Designing a small protein to bind a DinB superfamily protein

This site posed the problem of covering exposed hydrophobic side chains while accommodating the polar and charged groups among them. Burying a phenylalanine or leucine can favor association, but burying a polar group without a partner carries a cost. The target was a DinB superfamily protein from Planctomycetota, possibly a single domain of it, and the binder had 83 residues.

Target sequence: MLSSAVAINQFQLAGFQKIAADVPDEVLYKPAAGHQHLPVWVMGHLALTGEMGQQALGGTVAHPDWMPLFAPGSSGEVSTDTGLTKQTMIDAVTGAYAQLQKMALEDATPERLAQPHGIGLFDGSPIQNVGDVITLLLTNHFGFHLAQLSSCRREAGFAPLF

Starting binder: MTEEEKERLLEGAAADQAEAYLELAEINGLDPNDPEDEAKIRELFLVQTDGPYAIVFVGDRPFVVPKERLERAFDEALERRRR

Here is the predicted structure of the unmutated complex.
Amino acid sequence: MLSSAVAINQFQLAGFQKIAADVPDEVLYKPAAGHQHLPVWVMGHLALTGEMGQQALGGTVAHPDWMPLFAPGSSGEVSTDTGLTKQTMIDAVTGAYAQLQKMALEDATPERLAQPHGIGLFDGSPIQNVGDVITLLLTNHFGFHLAQLSSCRREAGFAPLF
Amino acid sequence: MTEEEKERLLEGAAADQAEAYLELAEINGLDPNDPEDEAKIRELFLVQTDGPYAIVFVGDRPFVVPKERLERAFDEALERRRR
Repeated sequence: MLSSAVAINQFQLAGFQKIAADVPDEVLYKPAAGHQHLPVWVMGHLALTGEMGQQALGGTVAHPDWMPLFAPGSSGEVSTDTGLTKQTMIDAVTGAYAQLQKMALEDATPERLAQPHGIGLFDGSPIQNVGDVITLLLTNHFGFHLAQLSSCRREAGFAPLF
Repeated sequence: MTEEEKERLLEGAAADQAEAYLELAEINGLDPNDPEDEAKIRELFLVQTDGPYAIVFVGDRPFVVPKERLERAFDEALERRRR
């Protein structure tokens, strides 16, 4: 029963599309003031963790090669040699969460949701099962990283004076 | 990490999350000065899990906290943005 989390993520994903579109291509690989995450990393991390959520519901990870770049605990360093564009990242996030929302409504059986998530980051916390993790991905986790991206957008609104 | 350092990091992270949700609301045409819109924004921000708890991230690391911590952060962020 993840319908409330899906509704929240639909709202957040619509906001993401507006925010990400405003982030200039020129800053995609540059850290933002106030935090050190690159916009390309923030979007890649959202996309990859959304795909990992799909895997927990019986799907697959569409971008397994992104694990070293964007997985939880990754360094946050992403080279322009990767060739990842803003449009690629927007499409990846949008696709990952549209599919996760669908699977949360259609494939999230009580048995799957009750399964241990196996994610060490949450050891010792009340986040114990797949259902907790999917809820977190659709709501708080998405919102936190959207905030990082929004900060990048705000900074891009200041014209440099040189 | 000391307990004092952890508390400072949690407070800062909660404040950052609250600011983000107010920005998200504004981008989507919600007015936090309208009581009906404020209630919706607050619901979107505070609905993390069922029950009295919420999640605050320090970096990528989640911490489960009483919802009151996020409610306080939201109230403070709203107060800072009020004209």

All structures and binding outcomes here were predicted by computer, not measured. Each mutant was built from and compared with the parent sequence, meaning the best design up to that point. Changes always refer to the binder.

1. L30F altered a loop leucine that rested against target Phe11. When introduced into this binder, it was predicted to impair binding. The mutant could not be placed reliably on the target, so a poor fit for the larger ring was only a guess.

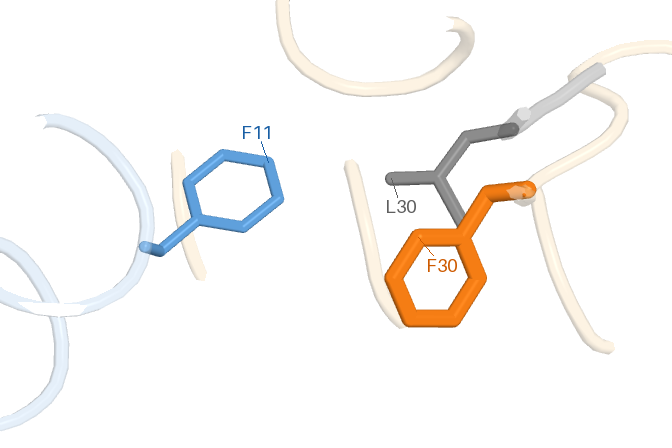
L30F beside target Phe11, with the old side chain gray, the new one orange and target residues blue. Throughout, dashed lines are the polar contacts of just the one model drawn; the discussion ignores those that don't recur across predictions.

2. I55L changed a first-strand residue that lay against target Ile127 and Leu136 and hydrogen-bonded through its backbone to Asn140. The predicted annotation was affinity-reducing. No dependable bound structure emerged, though isoleucine's branching near the backbone generally suits strands better than leucine's shape does.

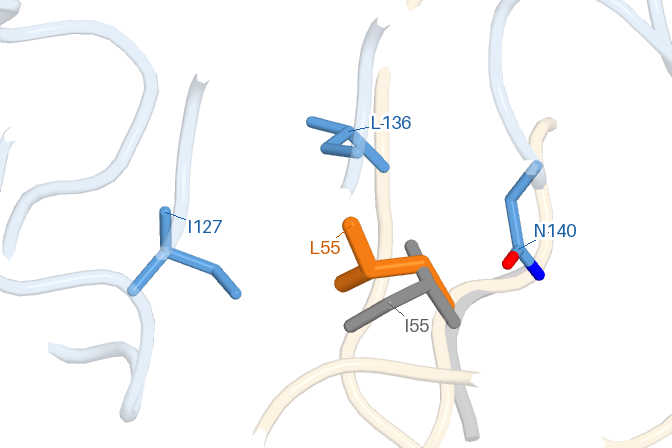
I55L with target Ile127, Leu136 and Asn140.

3. E23T replaced a first-helix glutamate that hydrogen-bonded to target Ser150 and formed a salt bridge with Arg154. Basically, it pushed predicted binding downward. The binding arrangement was uncertain, but a short, neutral threonine could not have supplied the same charge pairing.

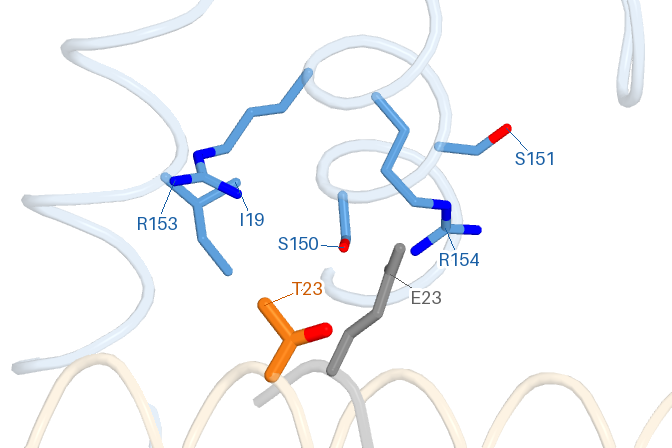
E23T near target Ser150, Arg153 and Arg154.

4. P62L exchanged a second-strand proline that leaned on target Phe122. In this binder, the change was predicted to weaken binding. With the mutant's position unresolved, there were no contacts to interpret, although proline's rigidity may have mattered.

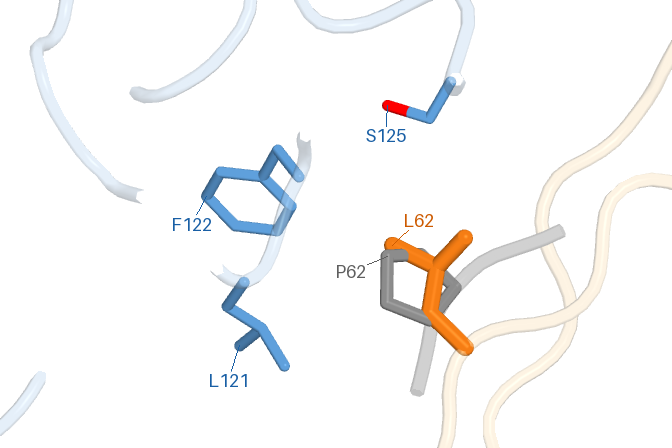
P62L with target Leu121, Phe122 and Ser125.

5. A14M lengthened a first-helix alanine that had no steady target contact. The model marked it as affinity-enhancing, and the mutant became the parent sequence. Binder Met14 only grazed target Phe144, too little contact to explain the gain convincingly.

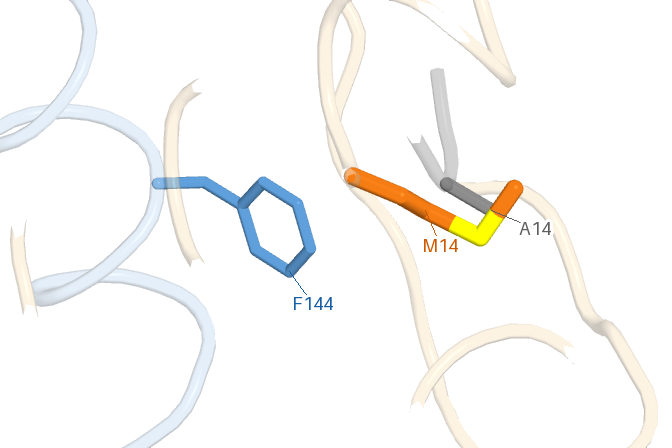
A14M beside target Phe144.

6. E23T/G59L/V64I altered three binder sites. Glu23 had bonded to target Ser150, Arg153 and Arg154, loop Gly59 had brushed target His37, His145 and Gln148, and second-strand Val64 had touched target Ser125 and Pro126. Together they pushed predicted binding sharply downward. Binder Thr23 lost the polar bonds, Leu59 skimmed target Phe144, and Ile64 kept the same partners. Elsewhere, packing against target Ile8, Trp41 and Phe144 was lost. The missing salt bridges probably contributed, since E23T had also fared poorly alone.

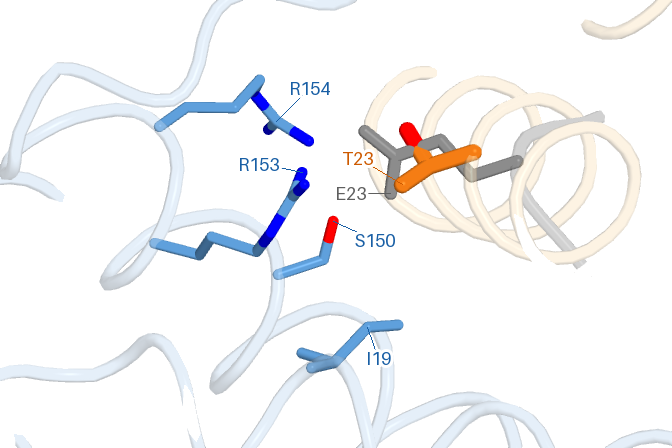
E23T with target Ile19, Ser150, Arg153 and Arg154.

7. A20L enlarged a first-helix alanine that sat against target Ala147. Once introduced, it was predicted to improve binding greatly, and it joined A14M in the parent sequence. Binder Leu20 reached target Gly143, Leu146 and Ala147, while binder Gln17 gained a hydrogen bond to the target Phe144 backbone. The small glycine and alanine probably left a hollow for leucine to fill, outweighing lost packing at binder Leu24 and Val64.

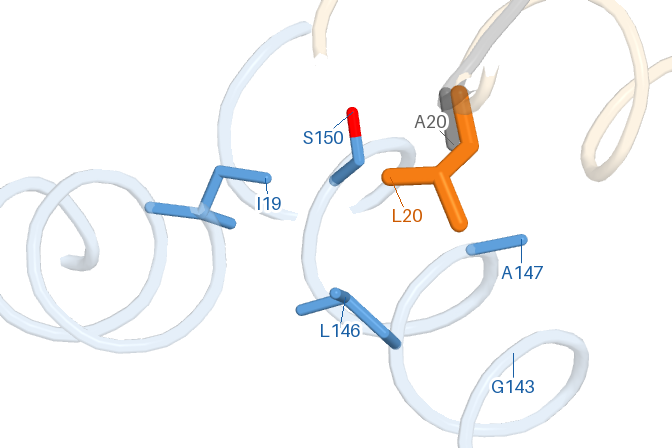
A20L among target Gly143, Leu146, Ala147 and Ser150.

8. L22V/N28Q/G59N changed first-helix Leu22, which grazed target Phe162; Asn28, which touched target Phe11 and hydrogen-bonded to its backbone; and Gly59, which still brushed target His37, His145 and Gln148. The predicted annotation was strongly affinity-reducing. Binder Val22 and Gln28 kept the old contacts, Gln28 added target Ala14, and Asn59 skimmed target Phe144. Binder Ala13 and Gln17 stopped packing against that ring, and Asp16 lost its salt bridge to target Arg154. The loop may have needed glycine's flexibility, but no change was isolated.

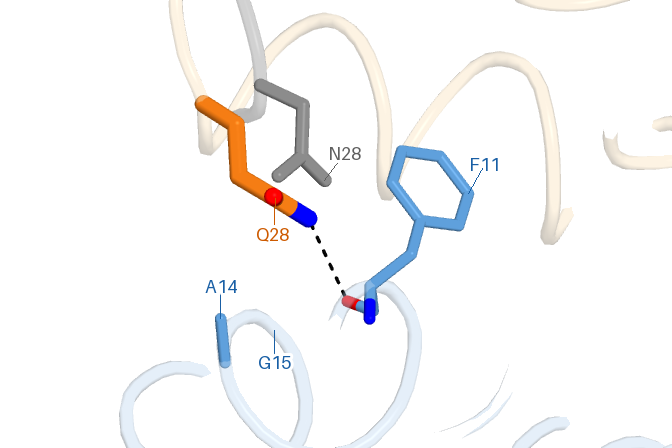
N28Q with target Phe11, Ala14 and Gly15.

9. D16Y replaced the first-helix aspartate paired with target Arg154. Basically, it drove predicted binding far downward. Binder Tyr16 made only glancing contact with target Ala147 and Ser151, and other binder contacts with target Phe144 and Trp41 disappeared. A barely engaged ring was probably a poor trade for a salt bridge.

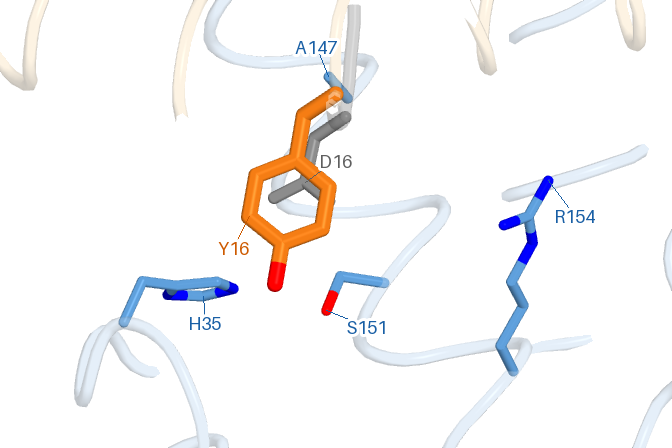
D16Y near target Ala147, Ser151 and Arg154.

10. I55N put a polar amide in place of the strand isoleucine lying on target Ile127 and Leu136. This mutant was predicted to bind less well. Binder Asn55 retained target Leu136 and the backbone bond to Asn140 but lost Ile127, suggesting that it covered this hydrophobic patch poorly.

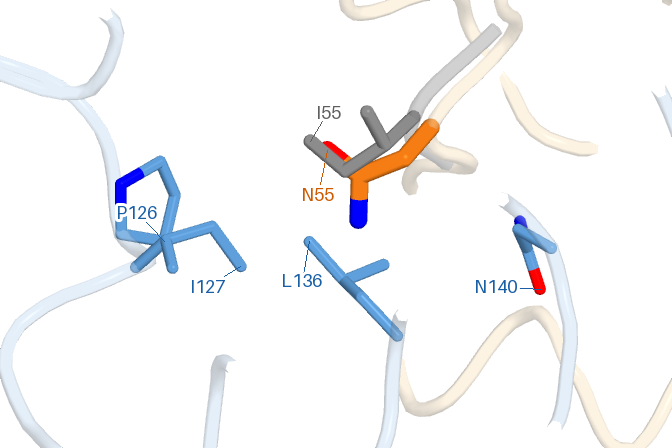
I55N with target Pro126, Ile127, Leu136 and Asn140.

11. F57L removed a first-strand ring that contacted target Asn140, His141 and Phe144. The computed verdict was affinity-reducing. Binder Leu57 kept the first two partners but missed Phe144, and binder Ala13 and Asp16 lost their contacts with target Phe144 and Arg154, respectively. Leucine likely lacked the reach and flat face needed here.

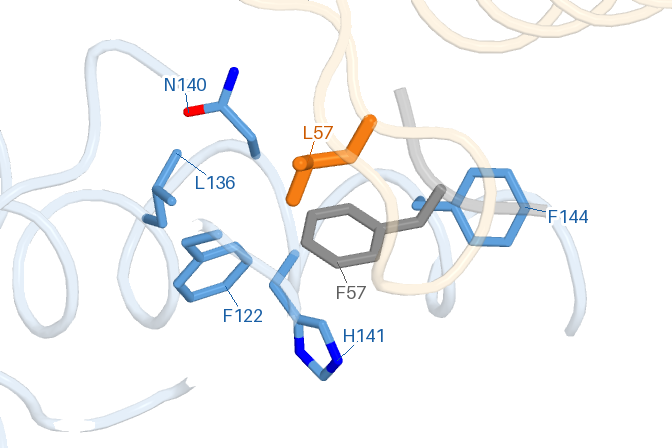
F57L with target Asn140, His141 and Phe144.

12. L24N changed a first-helix leucine nestled against target Phe11, Gln12 and Gly15. It sent predicted binding steeply downward. Binder Asn24 touched only target Phe11. An amide is costly to strip of water, and it probably found little compensation on this largely nonpolar surface.

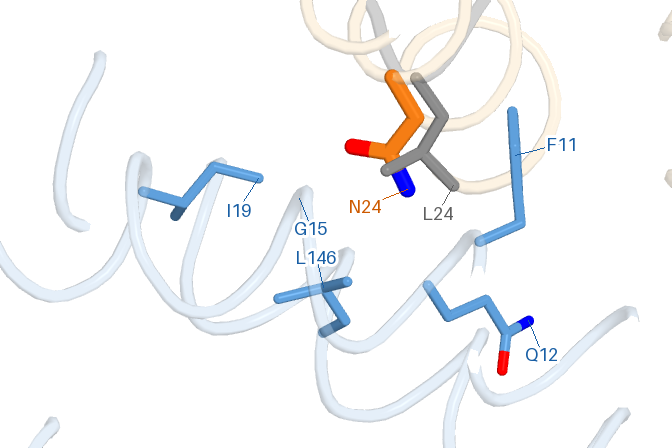
L24N near target Phe11, Gln12 and Gly15.

13. T49I replaced a loop threonine touching target Ile127. When introduced, it had essentially no predicted effect on binding and was not kept. Binder Ile49 additionally reached target Thr135 and Leu136, so wider contact did not guarantee a gain.

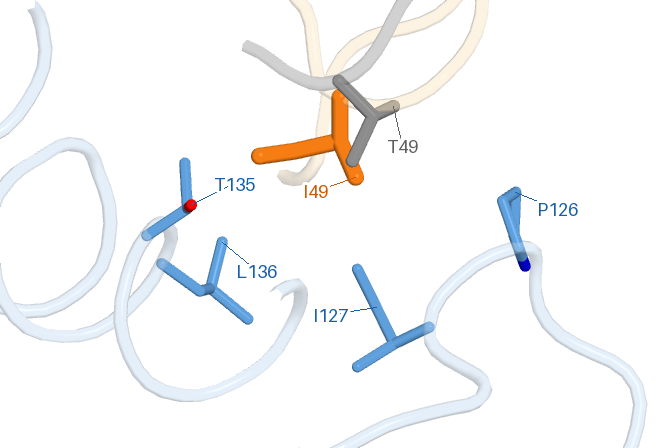
T49I with target Ile127, Thr135 and Leu136.

14. Q17L/E38R/V47A spanned both binder helices. Gln17 had lain against target Gly143 and Phe144 and hydrogen-bonded to the latter's backbone, Glu38 had no steady partner, and Val47 had touched target Ile8. The predicted annotation was affinity-enhancing, and all three entered the parent sequence. Binder Leu17 kept the packing without the hydrogen bond, Arg38 made no lasting contact, and Ala47 barely reached target Ile8. Binder Gln48 gained a backbone bond to target Thr139, and binder Val64 regained target Pro126. Leucine may have suited the nonpolar surface, but credit could not be divided among the changes.

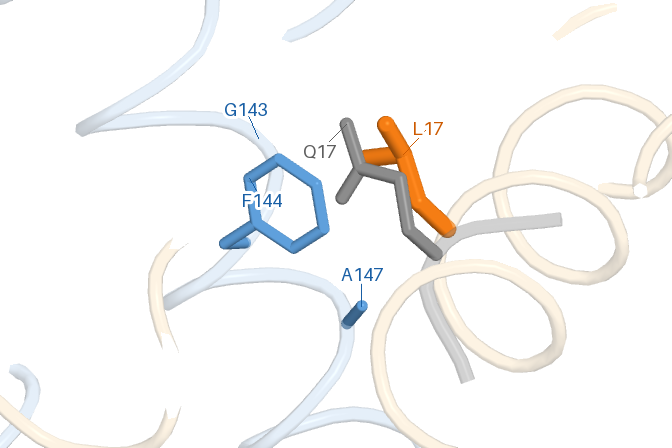
Q17L with target Gly143, Phe144 and Ala147.

15. I55W placed a large ring where isoleucine met target Ile127 and Leu136 and bonded to Asn140. Basically, it lowered predicted binding. Binder Trp55 kept those contacts and spread onto target Phe122 and Ser125, but binder Asn28 and Gln48 lost hydrogen bonds and Val64 left target Pro126. The bulk may have shifted how the binder sat.

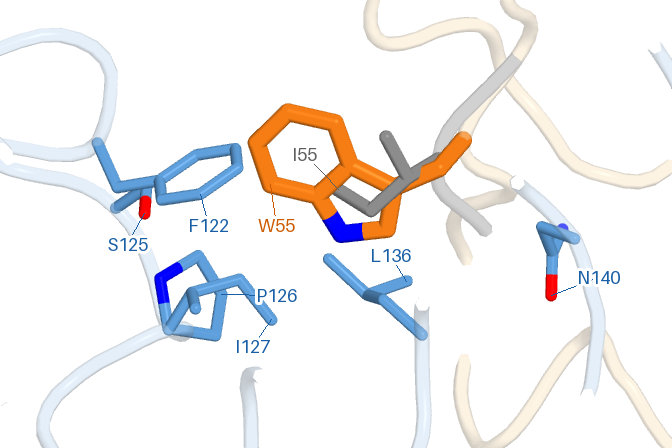
I55W among target Phe122, Ser125, Ile127, Leu136 and Asn140.

16. L24V shortened the leucine against target Phe11, Gln12 and Gly15. In this binder, it left predicted binding about the same and was not carried forward. Binder Val24 lost target Gln12 but held Phe11 and Gly15. Taken with L24N, this suggested that nonpolar character mattered more than exact size.

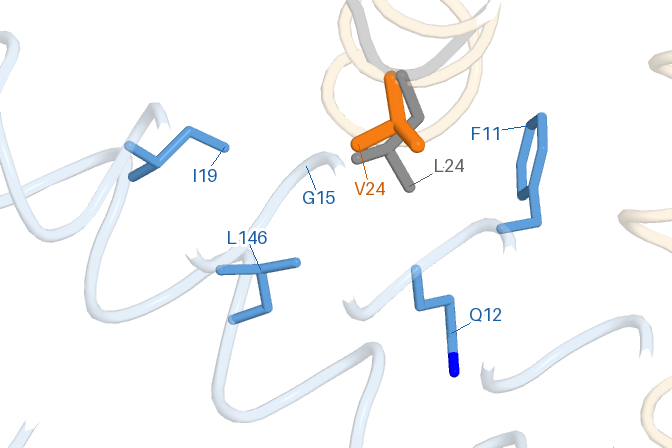
L24V near target Phe11, Gln12 and Gly15.

17. E26N changed a first-helix glutamate resting on target Phe162. The model rated it roughly affinity-neutral, and the parent sequence stayed. Binder Asn26 touched the same ring, so the contact apparently did not require a charge.

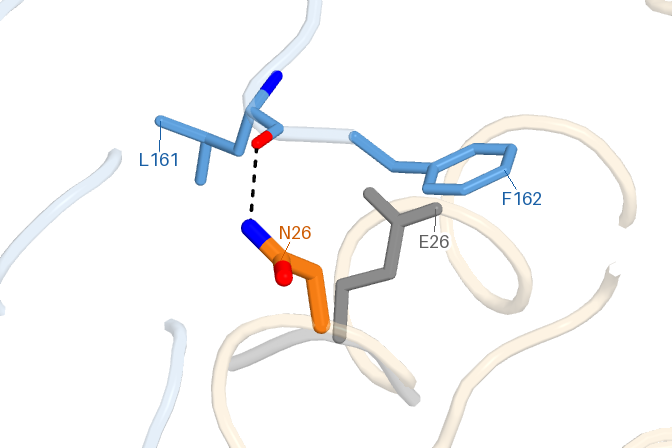
E26N with target Leu161 and Phe162.

18. L44V/I55L/P62F altered second-helix Leu44 on target Phe11, Ile55 on target Ile127, Leu136 and Asn140, and Pro62 on target Leu121 and Phe122. The combination pushed predicted binding downward. All three kept their partners, while binder Leu55 added target Pro126 and Phe62 added target Ser125. As with I55W, binder Asn28 and Gln48 lost hydrogen bonds. A shifted fit was plausible, but no single change could be blamed.

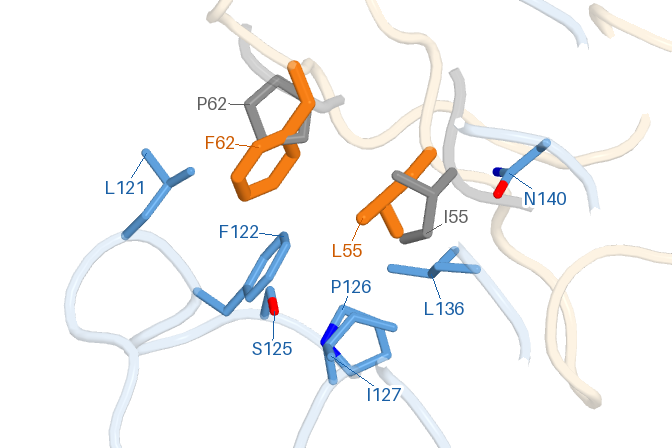
I55L/P62F with target Leu121, Phe122, Ser125, Pro126, Ile127, Leu136 and Asn140.

The best design carried A14M/Q17L/A20L/E38R/V47A. It was predicted to bind far better than the starting binder, with a confidently modelled interface.

Final binder: MTEEEKERLLEGAMADLAELYLELAEINGLDPNDPEDRAKIRELFLAQTDGPYAIVFVGDRPFVVPKERLERAFDEALERRRR

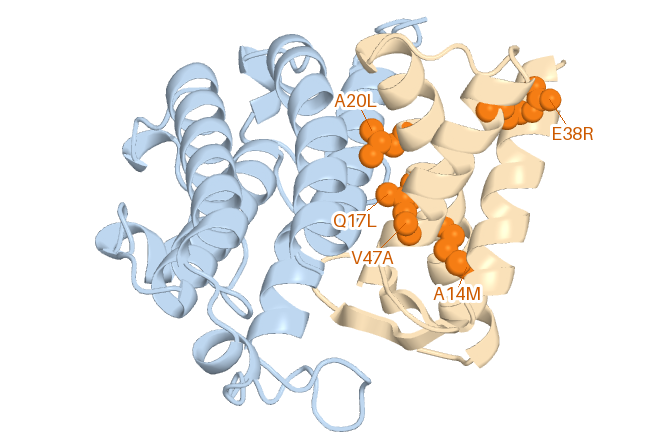
The final complex, with the target pale blue, the binder pale orange and side chains that differ from the start as orange spheres.

The predictions favored a first helix with a nonpolar face and acidic residues alongside. Binder Leu20, covering target Gly143, Leu146 and Ala147, gave the clearest gain. Position 24 needed a hydrophobic side chain against target Phe11 and Gly15, with leucine or valine serving. Binder Asp16 and Glu23 supplied negative charge for target Arg154. Met14 helped for unclear reasons, and Leu17 was supported only in combination.

On the strands, the predictions favored binder Ile55 against target Ile127 and Leu136, aromatic Phe57 against target His141 and Phe144, and Pro62 against target Leu121 and Phe122. Binder positions 26 and 49 tolerated the changes tried. The predictions argued against removing either acid, making position 24 polar, swapping Ile55 for leucine, asparagine or tryptophan, shrinking Phe57 and, more tentatively, replacing Leu30 or Gly59. Added bulk was favored where it appeared to fill a hollow, but not where it seemed to unsettle the existing fit.